# Tuning a minibinder against a Phytophthora core-binding domain

The target was a core-binding (CB) domain-containing protein from Phytophthora, possibly represented here by a single domain.

Target sequence: MADCDWGKLKEKIRGIRENTRSRTTYQKSYCRFLAWVVQNKSELVSAPFAERLGDTSDCSLHQLRSRVKEKLCPQSSIIPLEFEALTAEDCVTWLVTLTRKDGSGLSYSALNTHRASLFNLYRDYGCTMSKALESELTTYFKGLKHTLAKEASNGTG

The starting binder was an 87-residue helical miniprotein: MNAETRRQLQDVFDLLRIPPSEITDEQVEMLEAYAGDLKEQIRELRRGRSGLPPKRREWVRFRNAQLSLVLAKVERRVAEARARAAQ

Backbone model:
């Protein structure tokens, strides 16, 4: 019994807690992405997952997000997207159209978390995001950071 | 963001997915029109900024940064298409 190693035990518990919280956050984010794809880019939804979702034509985005979350059962092993067909433009379209409930946009940091969720979506379904796609997303975020700095400077004019 | 603006951005990115070798003159004209719309949206957001609470002012700066980046991509594609047509 390693009673005297409280520091190591605390670190292990914190690590588990942080990983669980991060996975929950990423899953919420990529369920938003999947719902958006179903609604806006339905050709990218895999046929098995589209069948599992059923008729979604009457769903609001919120209703669709809930159905996607329900139908993404981990035991199903159904791959939800045609990952090889997904482009940087598709991902950026989603990121640009994201808003908060009050209609305001997300911070750079919040958007970066949504980018991380896309990486986790690939990982959770045994797929690897291509280096080209990763590079294009990185370039977009670098450009966004630079443009945001310029807009902050213009805000003083 | 309203549904019309969201649809417009989706249309822009759909056009940007088209390979430069396959884009038609009509599609380039559509991109030019969207560039104009993006410029106007950026201008309107800047004009409305001074009266906003700090949190919403930060959002406006962020949205304008996004729109400016999209506008730059559109303008580059249009310039590429015009250079290709001049050959």
């Amino acid at each position: 019994m390693a009673d005297c190693d409280w520091g190591k035990l605390k670190e292990k518990i914190r690590g588990i807690r942080e990983n669980t919280r991060s996975r929950t956050t990423y899953q919420k984010s990529y369920c938003r992405f999947l719902a958006w794809v179903v609604q806006n880019k339905s050709e990218l939804v895999s046929a098995p997952f589209a069948e599992r979702l059923g008729d979604t034509s009457d769903c609001s985005l919120h209703q669709l997000r809930s159905r996607v979350k329900e139908k993404l059962c981990p035991q199903s092993s159904i791959i939800p997207l045609e990952f090889e067909a997904l482009t940087a433009e598709d991902c950026v379209t989603w990121l640009v159209t994201l808003t908060r409930k009050d209609g305001s946009g997300l911070s750079y940091s919040a958007l970066n978390t949504h980018r991380a969720s896309l990486f986790n979506l690939y990982r959770d379904y045994g797929c690897t995001m291509s280096k080209a796609l990763e590079s294009e997303l990185t370039t977009y975020f670098k450009g966004l950071k630079h443009t945001l700095a310029k807009e902050a400077s213009n805000g003083t004019g | 963001m309203n549904a019309e603006t969201r649809r417009q951005l989706q249309d822009v990115f759909d056009l940007l997915r088209i390979p430069p070798s396959e884009i038609t003159d009509e599609q380039v004209e559509m991109l030019e029109a969207y560039a104009g719309d993006l410029k106007e949206q950026i201008r309107e957001l800047r004009r409305g900024r001074s009266g906003l609470p700090p949190k919403r002012r930060e959002w406006v700066r962020f949205r304008n940064a996004q729109l400016s980046l999209v506008l730059a991509k559109v303008e580059r594609r249009v310039a590429e298409a015009r250079a290709r047509a001049a050959q």

The site spanned helical surfaces and a loop. Binder helix 1 covered target V92, T93, V96 and T97, beside the polar N40, K41 and D90. Binder helix 3 met the target loop around G105 and the helical stretch from Y140 to A152.

All structures and binding effects described here were predicted rather than measured. Each trial edited the best design so far, called the incumbent.

## Trial 1

Changing R to K at position 46 and R to F at position 61 was expected to hurt binding. Binder R46, in helix 2, had formed a salt bridge with target E151, while R61, in helix 3, lay against target E151 and A152. Removing positive charge near that glutamate may have been costly, but the variant could not be placed reliably. The starting design stayed.

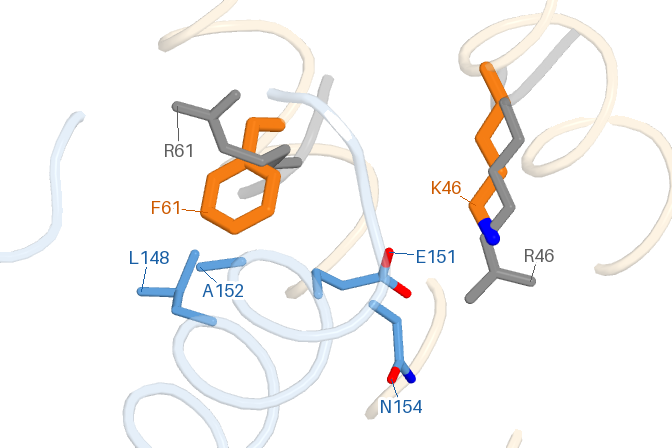
R to F at position 61 and R to K at position 46 near target E151 and A152, with old side chains gray, new ones orange and target residues blue. Throughout, dashed lines are the polar contacts of just the one model drawn; the text follows the consensus of the predictions, so the two can differ.

## Trial 2

With F to L at position 13 and L to A at position 69, the design came out far behind in the prediction and was dropped. Binder F13 had covered target E89, V92, T93 and V96, and binder L69 had rested on Y140, G143 and L144. Shrinking both plausibly removed hydrophobic packing, although no dependable pose emerged to show it.

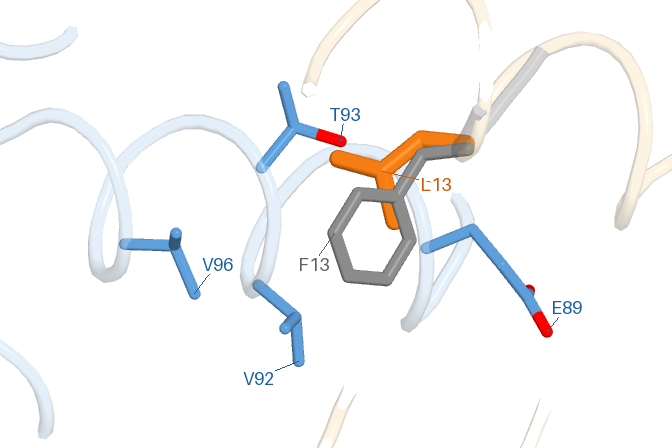
F to L at position 13, overlaid on the incumbent's pose, with target E89, V92, T93 and V96.

## Trial 3

The edits Y to F at position 34 and F to V at position 62 were predicted to boost binding greatly, and both were carried forward. Position 34, in helix 2, had no consistent target contact either way. Binder V62 kept the phenylalanine's contacts with target S107, Y108 and L148, but gave up L106, L111 and L144.

Nearby, binder W59 gained packing against target R100 and S107, and binder R63 gained a hydrogen bond to the L98 backbone, while helix 1 lost some packing. A compact valine may have let helix 3 settle against the loop, though the edits were not tested separately.

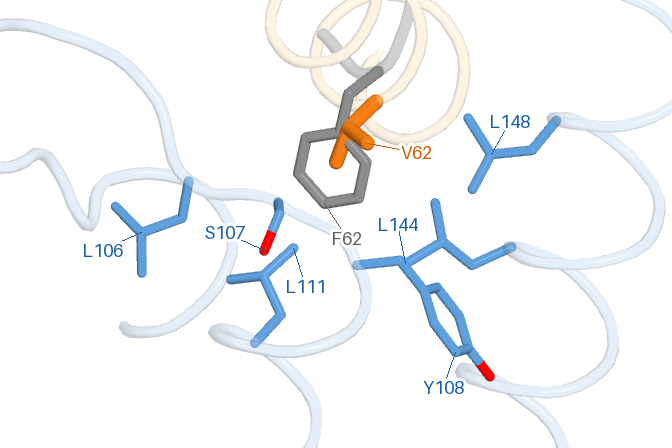
F to V at position 62 among target L106, S107, Y108, L111, L144 and L148.

## Trial 4

After R to K at position 17 and Q to W at position 66, the modelled interaction got weaker, so neither edit was kept. Binder K17 preserved the salt bridge to target D90. Binder W66 spread across target V92, V96, L111, F141 and L144, but lacked the glutamine's hydrogen bond to the L95 backbone. The broader packing may not have repaid the loss of that polar partner.

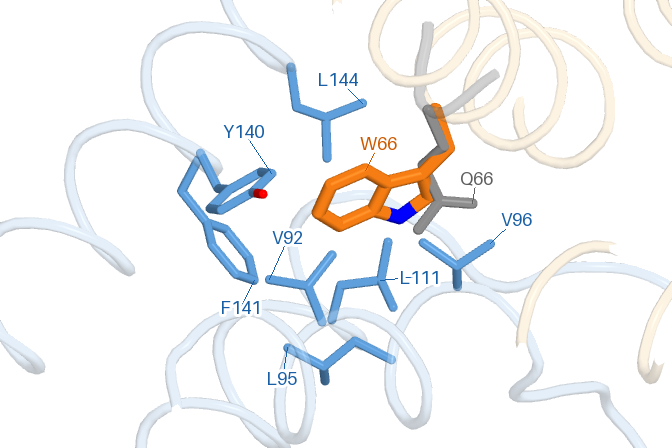
Q to W at position 66 with target V92, L95, V96, L111, F141 and L144.

## Trial 5

Pairing M to W at position 1 with R to V at position 46 gave a design far inferior by the score, and the incumbent stood. Binder M1 had lain against target T97 and T99, where a rigid indole might fit poorly. Valine could not reproduce the salt bridge from binder R46 to target E151. Without a trustworthy pose, both explanations remained tentative.

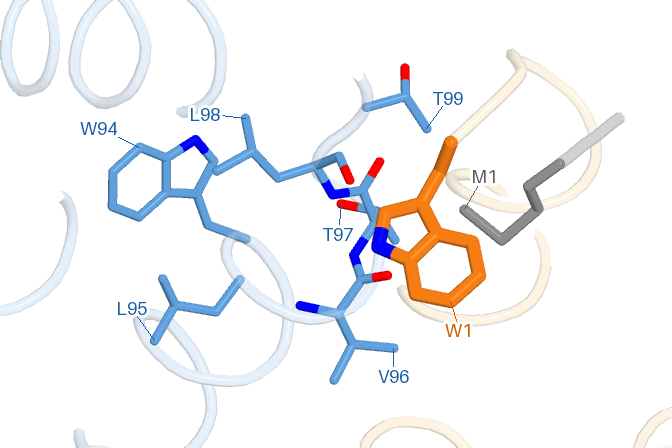
M to W at position 1, superimposed on the incumbent's pose, near target T97 and T99.

## Trial 6

The edits W to Q at position 59 and K to Y at position 73 were predicted to diminish binding and were discarded. Binder W59 had spanned target R100, S104, G105 and S107, whereas glutamine reached only G105. Binder Y73 met target Y140, replacing the lysine's salt bridge to E89. Either reduced loop coverage or the missing charge pair could have been responsible.

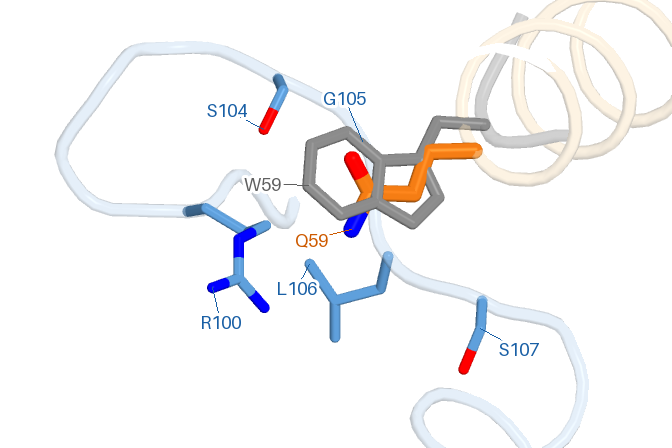
W to Q at position 59 beside target R100, S104, G105 and S107.

## Trial 7

With R to K at position 46 and V to F at position 62, the modelled interaction became much weaker, leaving the incumbent in place. Binder K46 did not maintain the salt bridge to target E151, despite retaining the charge. Binder F62 touched target G105 and L106 but left Y108.

The hydrogen bond from binder R63 to target L98 disappeared, as did some loop packing by binder W59. This partial reversal of trial 3 supported a preference for valine, with the lysine edit as a confounder.

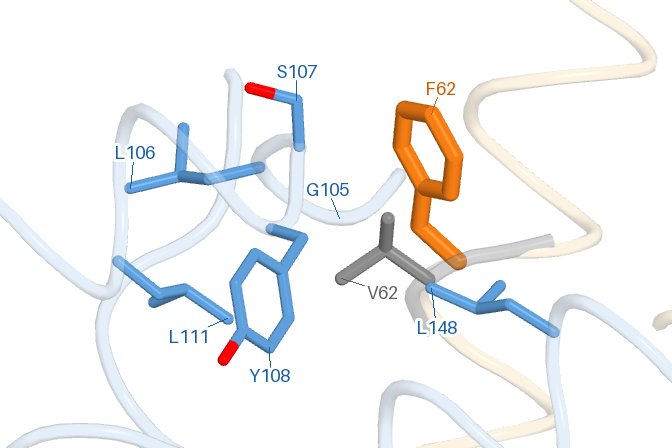
V to F at position 62 with target G105, L106, S107, Y108 and L148.

## Trial 8

A design carrying D to E at position 14 and W to R at position 59 came out ahead in the prediction and became the incumbent. Binder E14 kept the salt bridge to target K41. Binder R59 lay along target R100, G105 and L106, despite sharing R100's positive charge. Binder R61 also gained packing and a backbone hydrogen bond at target L148. Arginine's long, flexible chain may have suited the loop, but glutamate's extra reach could also have contributed.

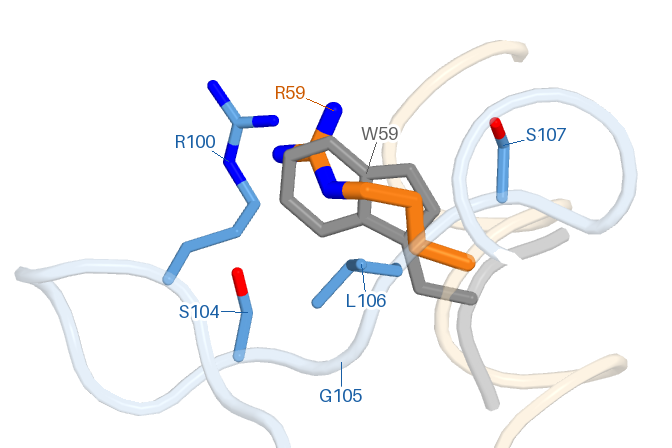
W to R at position 59 alongside target R100, G105 and L106.

## Trial 9

Changing R to H at position 6 and V to N at position 62 was expected to hurt, and neither edit survived. Binder H6 still touched target T97, but lost the arginine's hydrogen bonds to T99 and the T97 backbone. Binder N62 hydrogen-bonded to the target L106 backbone while losing Y108. That bond may have been poor compensation for placing a polar amide among hydrophobic neighbours.

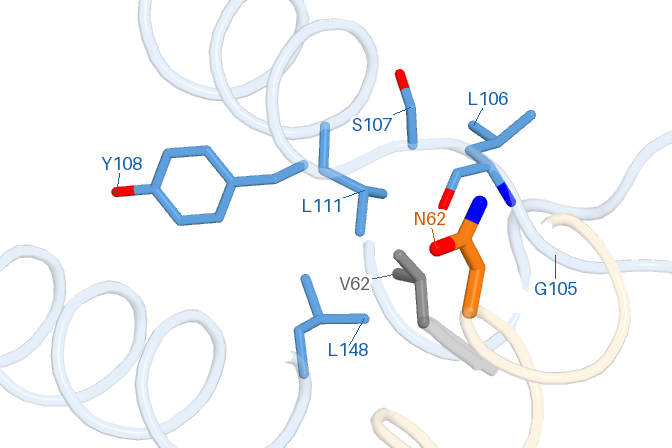
V to N at position 62 near target G105, L106, Y108 and L148.

## Trial 10

Together, F to M at position 13 and A to R at position 35 were superior by the score, and both entered the incumbent. Binder M13 retained only T93 of the target patch that phenylalanine had covered, losing V92 and V96. Position 35 made no persistent target contact before or after. With other contacts also lost, the interface did not explain the gain.

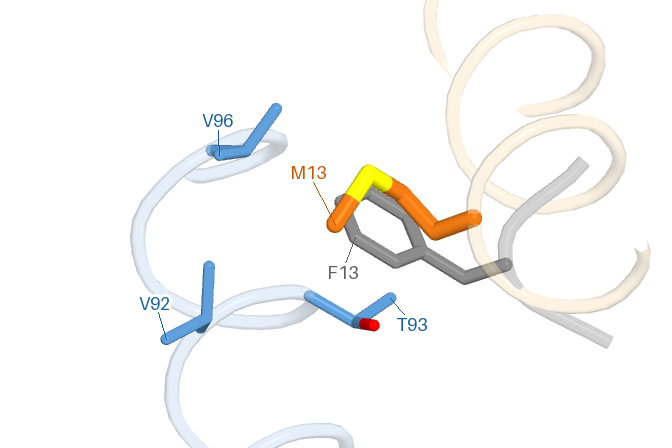
F to M at position 13 with target V92, T93 and V96.

## Trial 11

The edits L to E at position 9 and Q to R at position 66 were predicted to diminish binding sharply and were rejected. Binder L9 had covered target V96 and T97, while binder Q66 had hydrogen-bonded to Y140 and the L95 backbone. The variant's placement was uncertain, but both edits probably put charges where shedding water would be costly.

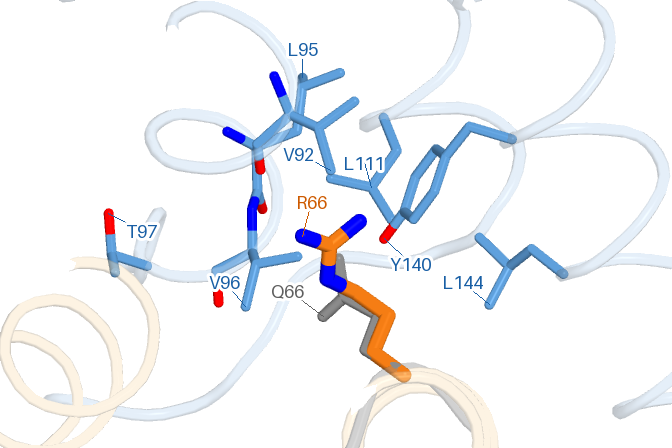
Q to R at position 66, laid over the incumbent's pose, near target L95, V96 and Y140.

## Trial 12

With Q to W at position 10 and R to Y at position 17, the design fell behind in the prediction and was set aside. Binder W10 touched target N40 without the glutamine's hydrogen bond. Binder Y17 rested on target A88 and E89, giving up the hydrogen bond to T87 and the salt bridge to D90. Binder E14 also lost its pairing with target K41. This polar edge seemed to favor polar partners over aromatic bulk.

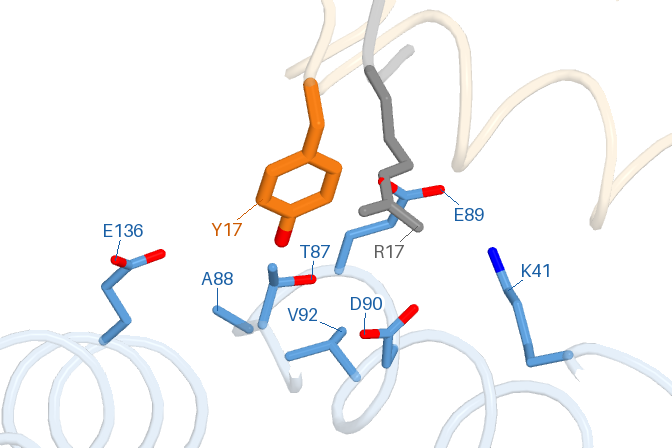
R to Y at position 17 among target K41, T87, A88, E89 and D90.

## Trial 13

Introducing L to Q at position 9 and V to I at position 62 made the modelled interaction far weaker, so the incumbent remained. Binder Q9 only grazed target V96, and binder I62 kept Y108 and L148 but lost S107. The binder shifted, and its M1, R6 and R59 each lost contact at some point along the target. A missing hydrophobic anchor or crowding at position 62 could have caused the movement.

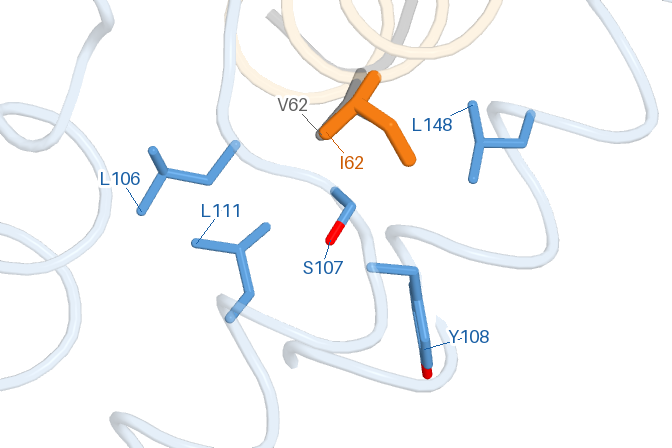
V to I at position 62 beside target S107, Y108 and L148.

## Trial 14

The combination of M to N at position 1 and A to L at position 65 was expected to hurt badly and was not retained. Binder M1 had packed against target T97 and T99, with a backbone hydrogen bond to G103. Binder A65 had sat against target T147 and L148, perhaps leaving no room for leucine. No reliable complex was available to distinguish crowding from lost methionine packing.

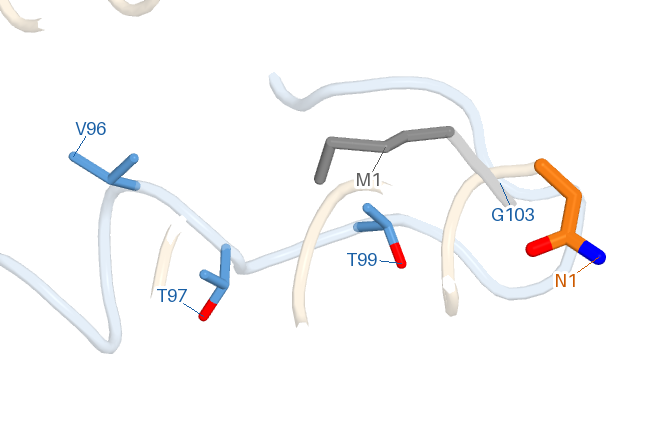
M to N at position 1, overlaid on the incumbent's pose, with target T97, T99 and G103.

## Trial 15

Changing R to A at position 59 and L to A at position 69 left the design far inferior by the score, and the incumbent held. Binder R59 had lain along the target loop and hydrogen-bonded to the G105 backbone, while binder L69 had covered Y140, G143 and L144. Alanine was presumably too short for either role, though the variant had no convincing pose.

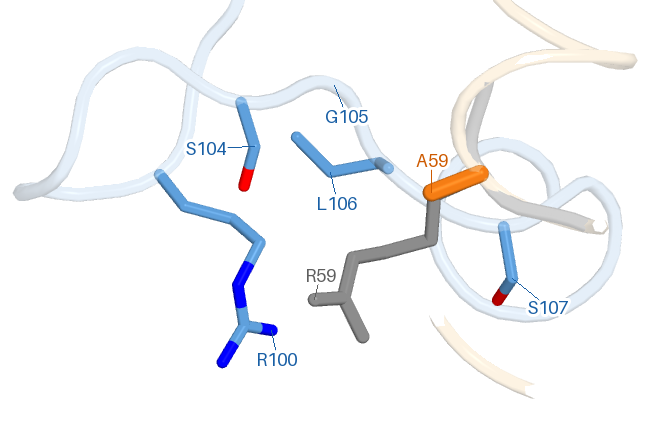
R to A at position 59, superimposed on the incumbent's pose, near target R100, G105, L106 and S107.

## The final design

The best design came from trial 10. It was far ahead of the start in the prediction, and its interface was modelled with confidence. It carried F to M at position 13, D to E at 14, Y to F at 34, A to R at 35, W to R at 59 and F to V at 62.

Final sequence: MNAETRRQLQDVMELLRIPPSEITDEQVEMLEAFRGDLKEQIRELRRGRSGLPPKRRERVRVRNAQLSLVLAKVERRVAEARARAAQ

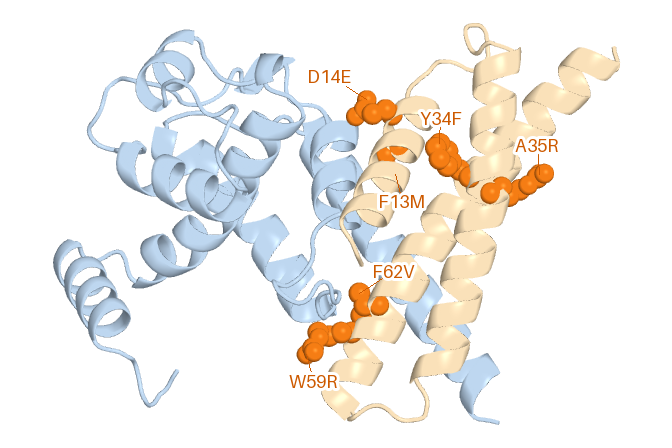
The final complex, with the target pale blue, the binder pale orange and side chains that differ from the start as orange spheres.

## What this target wants from a binder

Because edits came in pairs, preferences at single positions remained inferences. Around binder helix 1, the predictions favored hydrophobic M1 and L9 near target T97, and accepted methionine at position 13. At the polar edge, they favored binder Q10 for target N40, an acid at position 14 for target K41, and binder R17 for target T87 and D90.

On binder helix 3, they favored a long side chain such as R59 along the target loop, compact nonpolar V62 against target Y108 and L148, small A65, and hydrophobic L69 against target Y140 and L144. Binder R63 and Q66 supplied hydrogen bonds to the target backbone. Target E151 paired with a helix 2 arginine, initially R46 but R49 in the final model.

The predictions disfavored designs that put polar residues at binder positions 9 or 62, enlarged V62 or A65, trimmed positions 59 or 69, or replaced R46. Designs that traded hydrogen bonds and salt bridges for aromatic packing also fell behind, even when they touched more of the target.